The target is a bacterial cysteinyl-tRNA ligase anticodon binding domain-containing protein.

Target sequence: MGQVLGLLPADYAELEEKGGGDLDALMQILIDIRNKLRKEKQFALADEIRDRLKQAGIELKDTPQGTEWKLV

Starting antibody Fv, with the heavy chain (HC) and light chain (LC) each numbered sequentially: VH: QVQLQQWGAGLLKPSETLSLTCGVYGESFSGSSFSWVRQPPGKRLEWIGEINDSGNTKYHPSLKSRVTISLDMSKNQFSLNLTSVTAADTAVYFCARRHYIIDTNPGPWGQGTLVTVSS VL: DIQMTQSPSFVSASVGDRVTITCRASQGISKYVAWYQQKPGKAPKLVIYAASKLQSGVPSRFSGSGSGTEFTLTISSLQPEDFATYYCQHYTGIDSFGQGTKLEIK

Predicted starting complex, target first:
Amino acid sequence: MGQVLGLLPADYAELEEKGGGDLDALMQILIDIRNKLRKEKQFALADEIRDRLKQAGIELKDTPQGTEWKLV
Amino acid sequence: QVQLQQWGAGLLKPSETLSLTCGVYGESFSGSSFSWVRQPPGKRLEWIGEINDSGNTKYHPSLKSRVTISLDMSKNQFSLNLTSVTAADTAVYFCARRHYIIDTNPGPWGQGTLVTVSS
Amino acid sequence: DIQMTQSPSFVSASVGDRVTITCRASQGISKYVAWYQQKPGKAPKLVIYAASKLQSGVPSRFSGSGSGTEFTLTISSLQPEDFATYYCQHYTGIDSFGQGTKLEIK
Repeated sequence: MGQVLGLLPADYAELEEKGGGDLDALMQILIDIRNKLRKEKQFALADEIRDRLKQAGIELKDTPQGTEWKLV
Repeated sequence: QVQLQQWGAGLLKPSETLSLTCGVYGESFSGSSFSWVRQPPGKRLEWIGEINDSGNTKYHPSLKSRVTISLDMSKNQFSLNLTSVTAADTAVYFCARRHYIIDTNPGPWGQGTLVTVSS
Repeated sequence: DIQMTQSPSFVSASVGDRVTITCRASQGISKYVAWYQQKPGKAPKLVIYAASKLQSGVPSRFSGSGSGTEFTLTISSLQPEDFATYYCQHYTGIDSFGQGTKLEIK
């Protein structure tokens, strides 16, 4: 069940602003765990992290400098 | 780009230990796993094993009792030791690198070293 | 252990042809298949990884597809420099390679 219509824009903007620093820390934890899974060839779990983050509106981009993320 | 260069003795007698080294150039060791693969003459590629940048190893079960892969972080090198060789171990041996941070890309490879075990 | 079976073992084709090589895994491996080109006396060169991702520097006439247990490598317009032996590989644990497909250009 997605977010109720009419609340999404305001709640999204408020969440994004409030969670800037905290969200960065949580995302770094998830990215570190995902990289450990890929290092150990546990690809199904690593892909599940990417898939669930995308379902939550977060897209990952793997680069030579590390994994980046953004809200979508 | 990362490049791999490999070296070691290519002619052995039965029962000796095969010892090869692979140097990694152009990028740091971190974020990578390193493997050895061999190709007997006229046959398919055969994965031997790998070591990640934390030093954890995986080996093919058919070779596990004879193989050791080691990592030297200070020299950006990793090595293969295969004990008690026989003629069946004659092959071209390749080192390879998999970067686990940037997609799950399983290359590049070293140039290959022909190892011949005399009968 | 997961076995990789390639077909065909041998292809003879003309410049400009479309060539398709198939690899089947004995168990599901999701998308974690690589394809390599190997010319005589050379190390294998990565062409495709993660089933469908084109390696940097590889011509766009090469493509890969598949998931689960069935995978293909396609060369859409064969060129003289494409003659080689092609191998698939899964890299999901104890890795293994297909037996190879030798592609000859007439």

All structures and binding effects here are computed, not measured, and may be mistaken.

## Round 1

Is it true that LC Y32L+D95Q would impair recognition of the target? True, predicted recognition is far poorer, and the starting design remains the parent.

In the parent, LC Y32 lies against target F43 and hydrogen-bonds to D47, while LC D95 forms a salt bridge with target K41. Leucine lacks the ring and hydroxyl, and glutamine lacks the charge. The variant cannot be placed reliably, and either loss could be responsible.

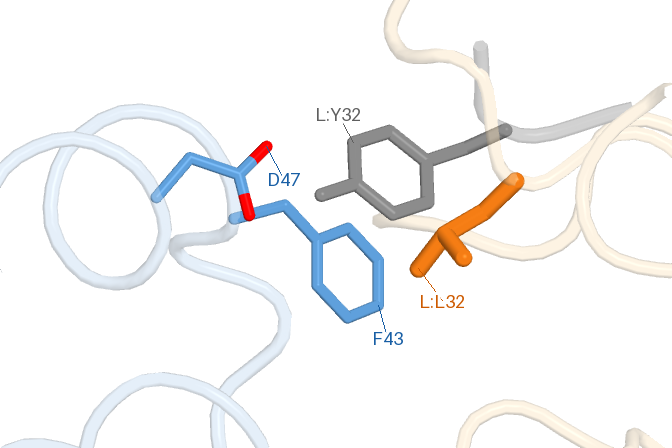
LC Y32L is overlaid on the parent's pose near target F43 and D47, with the old side chain gray, the new one orange and target residues blue. Only one of the repeated predictions is pictured each time, with dashes for its possible hydrogen bonds; only those that persist from model to model count as bonds in the text.

## Round 2

Does HC I102V + LC Y91T improve on the parent? No, it is a predicted step backward.

HC I102 rests on target T63 and P64, and LC Y91 on target F43. Both replacements are smaller and may leave these surfaces less well covered, though the variant's pose is too uncertain to confirm that.

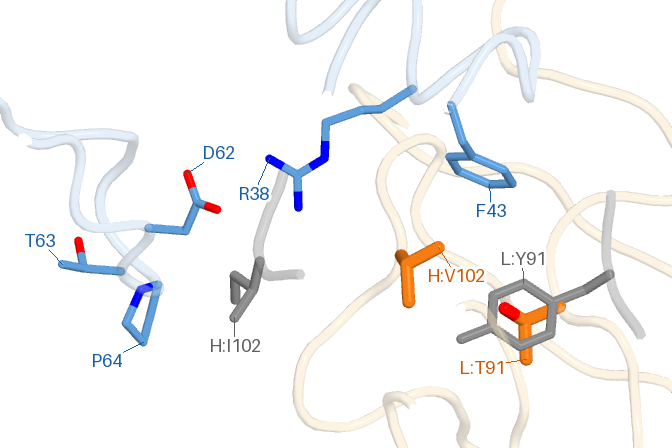
HC I102V + LC Y91T is overlaid on the parent's pose near target F43, T63 and P64.

## Round 3

Would HC D103P + LC Y32N hurt the binder's grip? Yes, the model expects it to weaken.

Proline removes a negative charge close to target D62, but also constrains the CDR-H3 backbone. Asparagine at LC 32 gives up the ring that meets target F43. No dependable pose emerges, and the two effects cannot be separated.

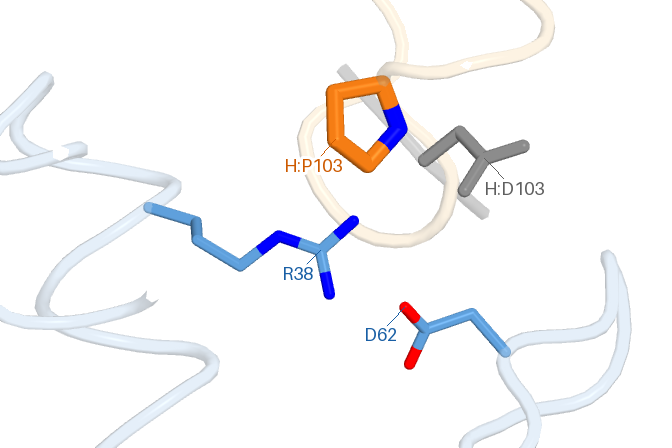
HC D103P is shown with target R38 and D62.

## Round 4

How would you characterise the outcome of HC Y100Q+I101Q? Predicted binding is severely impaired.

Both parent residues hydrogen-bond through their backbones to target R38. HC Y100 also leans on target R38 and K39, and HC I101 on target G66. Glutamine could keep the backbone bonds, so lost hydrophobic packing is the likelier cause, although the variant has no trustworthy pose.

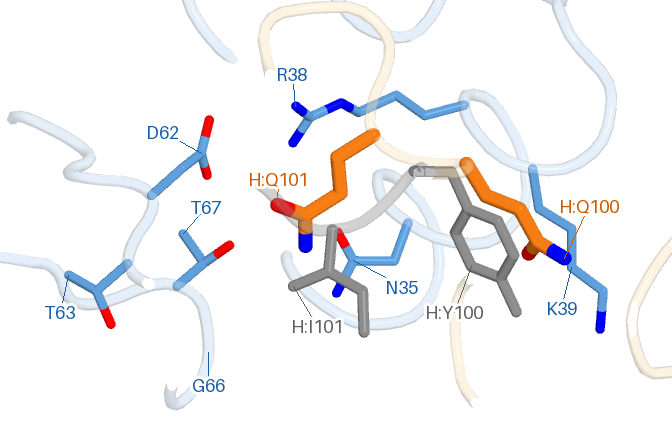
HC Y100Q+I101Q is overlaid on the parent's pose near target R38, K39 and G66.

## Round 5

What is the net effect of HC G31F+T104D? A predicted gain in binding, making this the new parent.

HC G31 has no stable contact, whereas phenylalanine reaches target Q65 and G66. HC T104 sits against target F43, and the aspartate instead forms a salt bridge with target R38. Added surface and paired charges could both help.

Nearby, HC H99 now touches target P64 and hydrogen-bonds to its backbone. HC I101 meets target N35 but loses its bond to R38, and HC D103 no longer crowds the like charge of target D62.

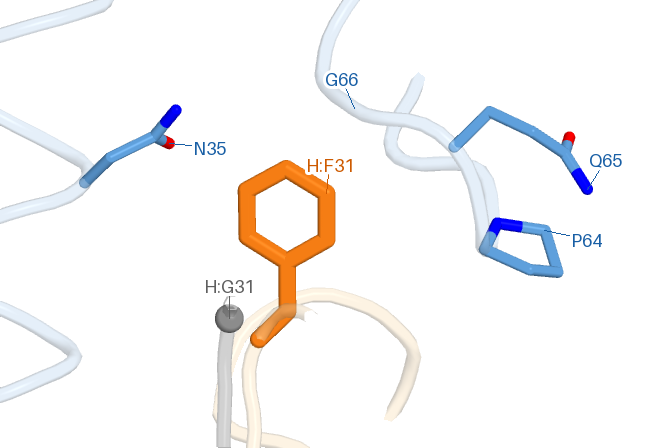
HC G31F is shown with target N35, P64, Q65 and G66.

## Round 6

Should you expect HC N52D to boost binding? Yes, a boost is predicted, and the replacement is carried forward.

Asparagine and aspartate both lie against target K39, and HC R98 regains a hydrogen bond to that lysine's backbone. A negative charge beside the lysine plausibly helps, though no salt bridge appears at HC 52 in this model.

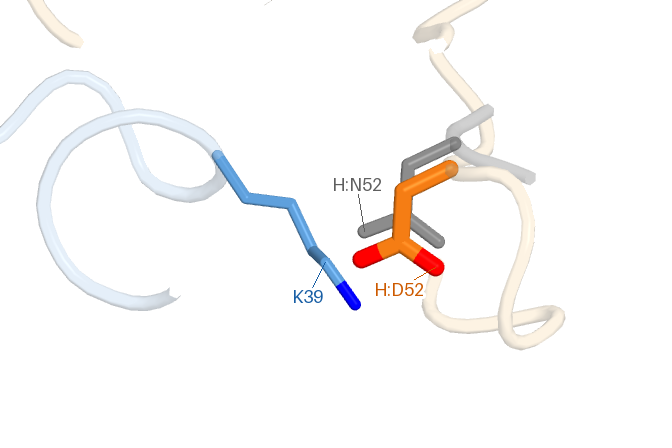
HC N52D is shown with target K39.

## Round 7

Is it true that HC I101L would impair recognition? Not true; predicted recognition stays about steady, and the parent is kept.

Isoleucine touches target N35, D62 and G66. Leucine keeps N35 and G66 while HC I102 takes over D62, so a similar hydrophobic side chain seems to serve here.

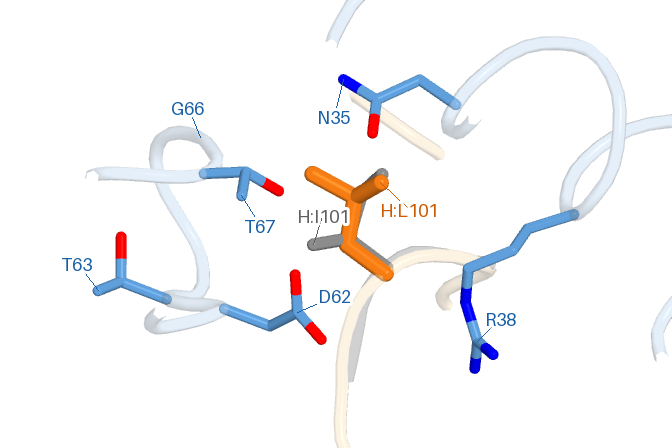
HC I101L is shown with target N35, D62 and G66.

## Round 8

Is HC R98L an improvement over the parent? No, it is predicted to be a large step backward.

HC R98 hydrogen-bonds to the backbone of target R38 and K39 and lies along K41, despite their shared positive charge. Leucine removes that repulsion, but its side chain cannot donate hydrogen bonds, and the model finds no settled pose. The bonds apparently outweigh the charge penalty.

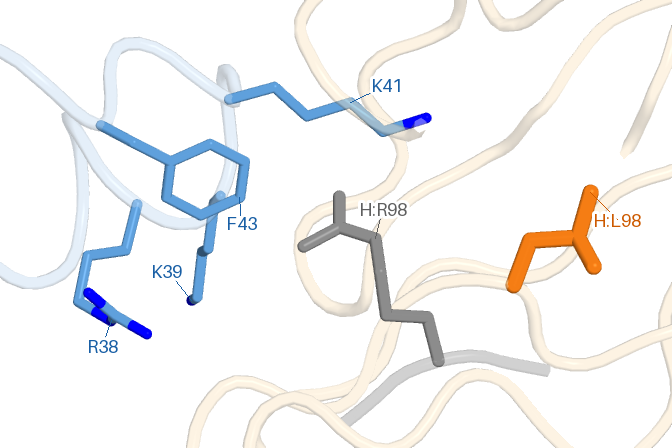
HC R98L is shown with target R38, K39 and K41.

## Round 9

Would HC S54D+H99N hurt the grip? No, modelled binding roughly holds, and the parent stays.

At HC 54, a hydrogen bond to target K39 becomes a salt bridge. Asparagine at HC 99, however, loses histidine's hold on target P64. HC Y100 also stops packing against target R38, and HC I101 against target D62. A gain and a loss may be cancelling.

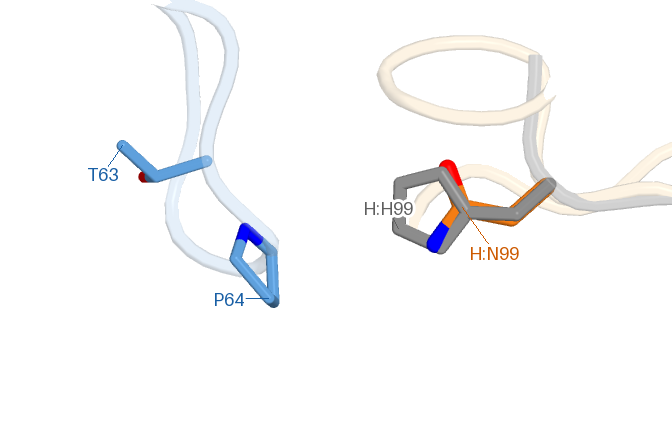
HC H99N is shown with target T63 and P64.

## Round 10

How would you describe the outcome of HC S33W+P106L? Predicted binding is greatly improved, and this becomes the parent.

HC S33 makes no lasting contact. Tryptophan packs against target K39 and hydrogen-bonds to its backbone, a good use of a broad ring with an NH donor. HC 106 stays off the target as either residue, but could influence loop shape, so tryptophan cannot take sole credit.

Salt bridges form from HC D52 to target K39 and from HC K58 to target E40, and HC I102 reaches target D62. Meanwhile, HC D53 and S54 release target K39, and HC F31 leaves target G66.

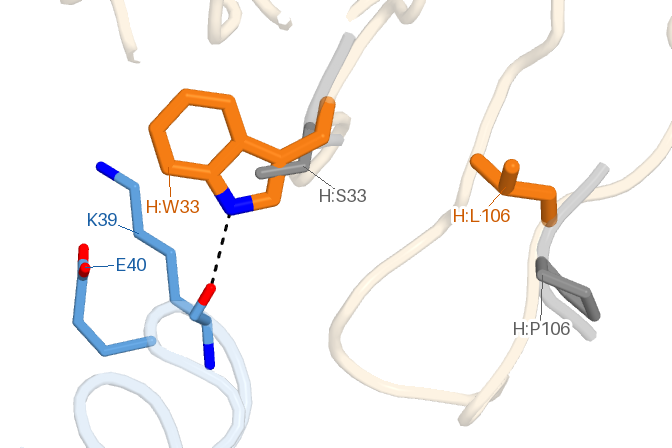
HC S33W+P106L is shown with target K39 and E40.

## Round 11

What does LC G93E do to binding overall? It has no clear net effect in the prediction and is not kept.

Glycine only grazes target K41. Glutamate hydrogen-bonds to it through the backbone, but the new charge forms no salt bridge, which may be why little changes.

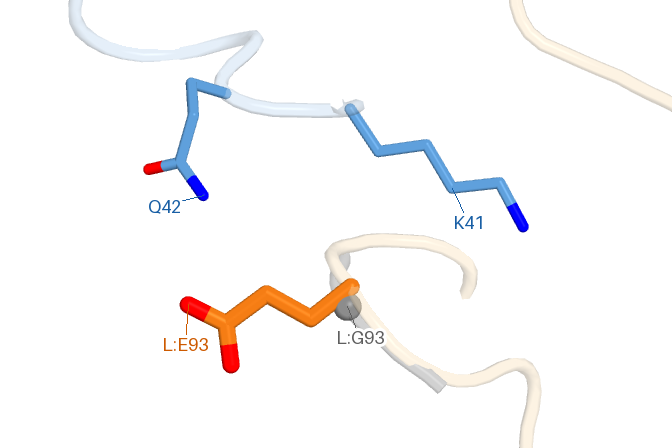
LC G93E is shown with target K41 and Q42.

## Round 12

Should you expect a boost from HC K58Q+R98E? No, expect a steep decline.

Glutamine at HC 58 loses the salt bridge to target E40. Glutamate at HC 98 gains one with target K41 but gives up arginine's bonds to the target's R38 and K39 backbone. HC D103 and D104 also release target R38, although HC Y100 and I102 make new contacts there. Both replacements may contribute, but round 8 likewise suggests that the arginine's hydrogen bonds matter more than relieving its repulsion.

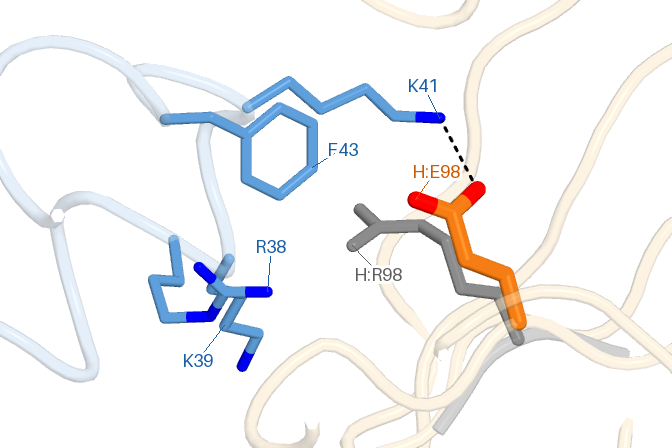
HC R98E is shown with target R38, K39 and K41.

## Round 13

Is it true that HC F29L+D103S would impair recognition? Not true; computed recognition is about the same, and the parent stands.

Neither residue at HC 29 engages the target consistently. HC 103 bonds to target R38 through its backbone, which serine does just as aspartate does. HC F31 regains target G66 without evident benefit.

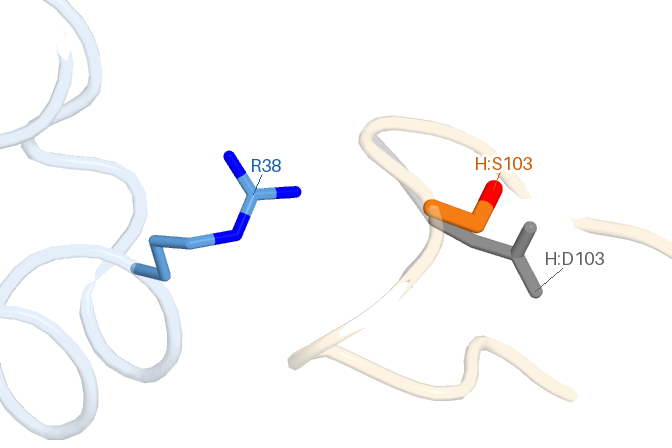
HC D103S is shown with target R38.

## Round 14

Does HC Y100K improve on the parent? No, the prediction is a major setback.

HC Y100 rests on target K39, with its backbone bonded to target R38. Lysine removes the ring and brings a positive charge to two basic residues. Either could explain the result, but no reliable pose is available to check.

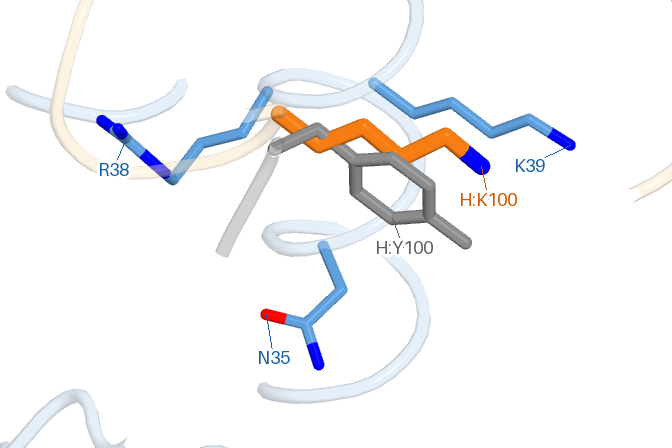
HC Y100K is overlaid on the parent's pose near target N35, R38 and K39.

## Round 15

Would HC Y100N+I101L hurt the grip? Yes, it is predicted to weaken sharply.

HC N100 keeps tyrosine's contacts with target R38 and K39, though with a smaller side chain. HC L101 keeps target G66 but loses N35, D62 and the bond to R38. The salt bridges from HC D52 to target K39 and HC K58 to target E40 disappear, as does the bond from LC Y32 to the target's F43 backbone. Since HC I101L alone is tolerated in an earlier parent, suspicion falls mainly on the missing tyrosine ring.

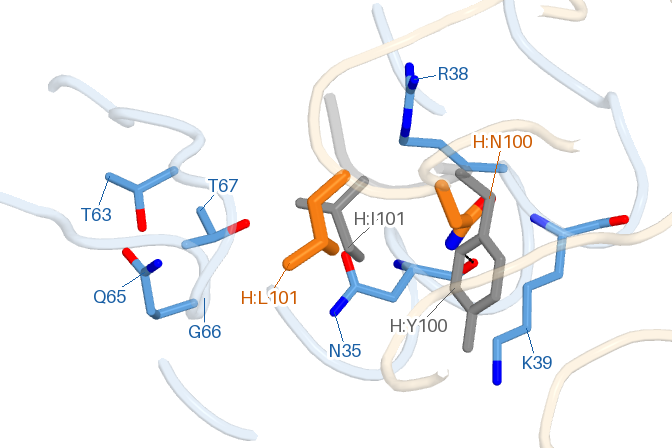
HC Y100N+I101L is shown with target N35, R38, K39 and G66.

## What the target wants

The best design comes from round 10 and carries HC G31F+S33W+N52D+T104D+P106L. It has a confidently modelled interface and is predicted to bind far better than the start.

Final sequence: VH: QVQLQQWGAGLLKPSETLSLTCGVYGESFSFSWFSWVRQPPGKRLEWIGEIDDSGNTKYHPSLKSRVTISLDMSKNQFSLNLTSVTAADTAVYFCARRHYIIDDNLGPWGQGTLVTVSS VL: DIQMTQSPSFVSASVGDRVTITCRASQGISKYVAWYQQKPGKAPKLVIYAASKLQSGVPSRFSGSGSGTEFTLTISSLQPEDFATYYCQHYTGIDSFGQGTKLEIK

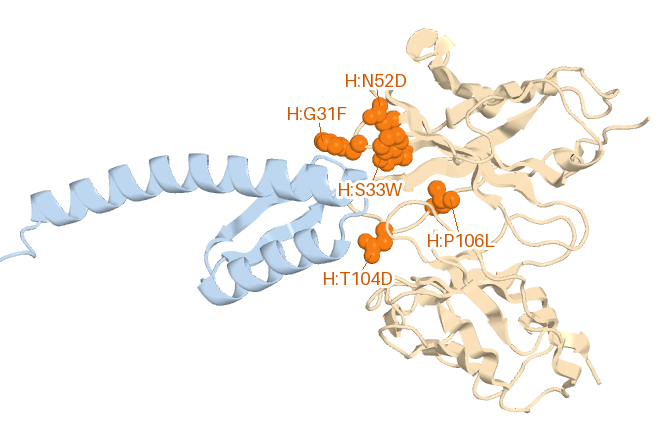
The final complex shows the target in pale blue and the binder in pale orange, with side chains changed from the start as orange spheres.

The predictions favor surrounding the target's basic helical stretch with acids and rings. HC D104 pairs with target R38, HC D52 with target K39, and LC D95 with target K41, while HC W33 and Y100 pack against target K39. HC R98 supplies hydrogen bonds to the target backbone there, and HC K58 answers target E40.

On one flank, the models favor the rings of LC Y32 and Y91 against target F43, with LC Y32 and K31 engaging target D47. On the other, HC F31, H99 and hydrophobic side chains at HC 101 and 102 cover the target from D62 to G66. Several of these preferences rest on paired replacements and are less certain.

There appears to be some freedom at HC 29, HC 103 and LC 93. The predictions argue against replacing HC R98 to relieve its charge, exchanging HC Y100 for a polar or positive residue, or shrinking the side chains that cover target F43.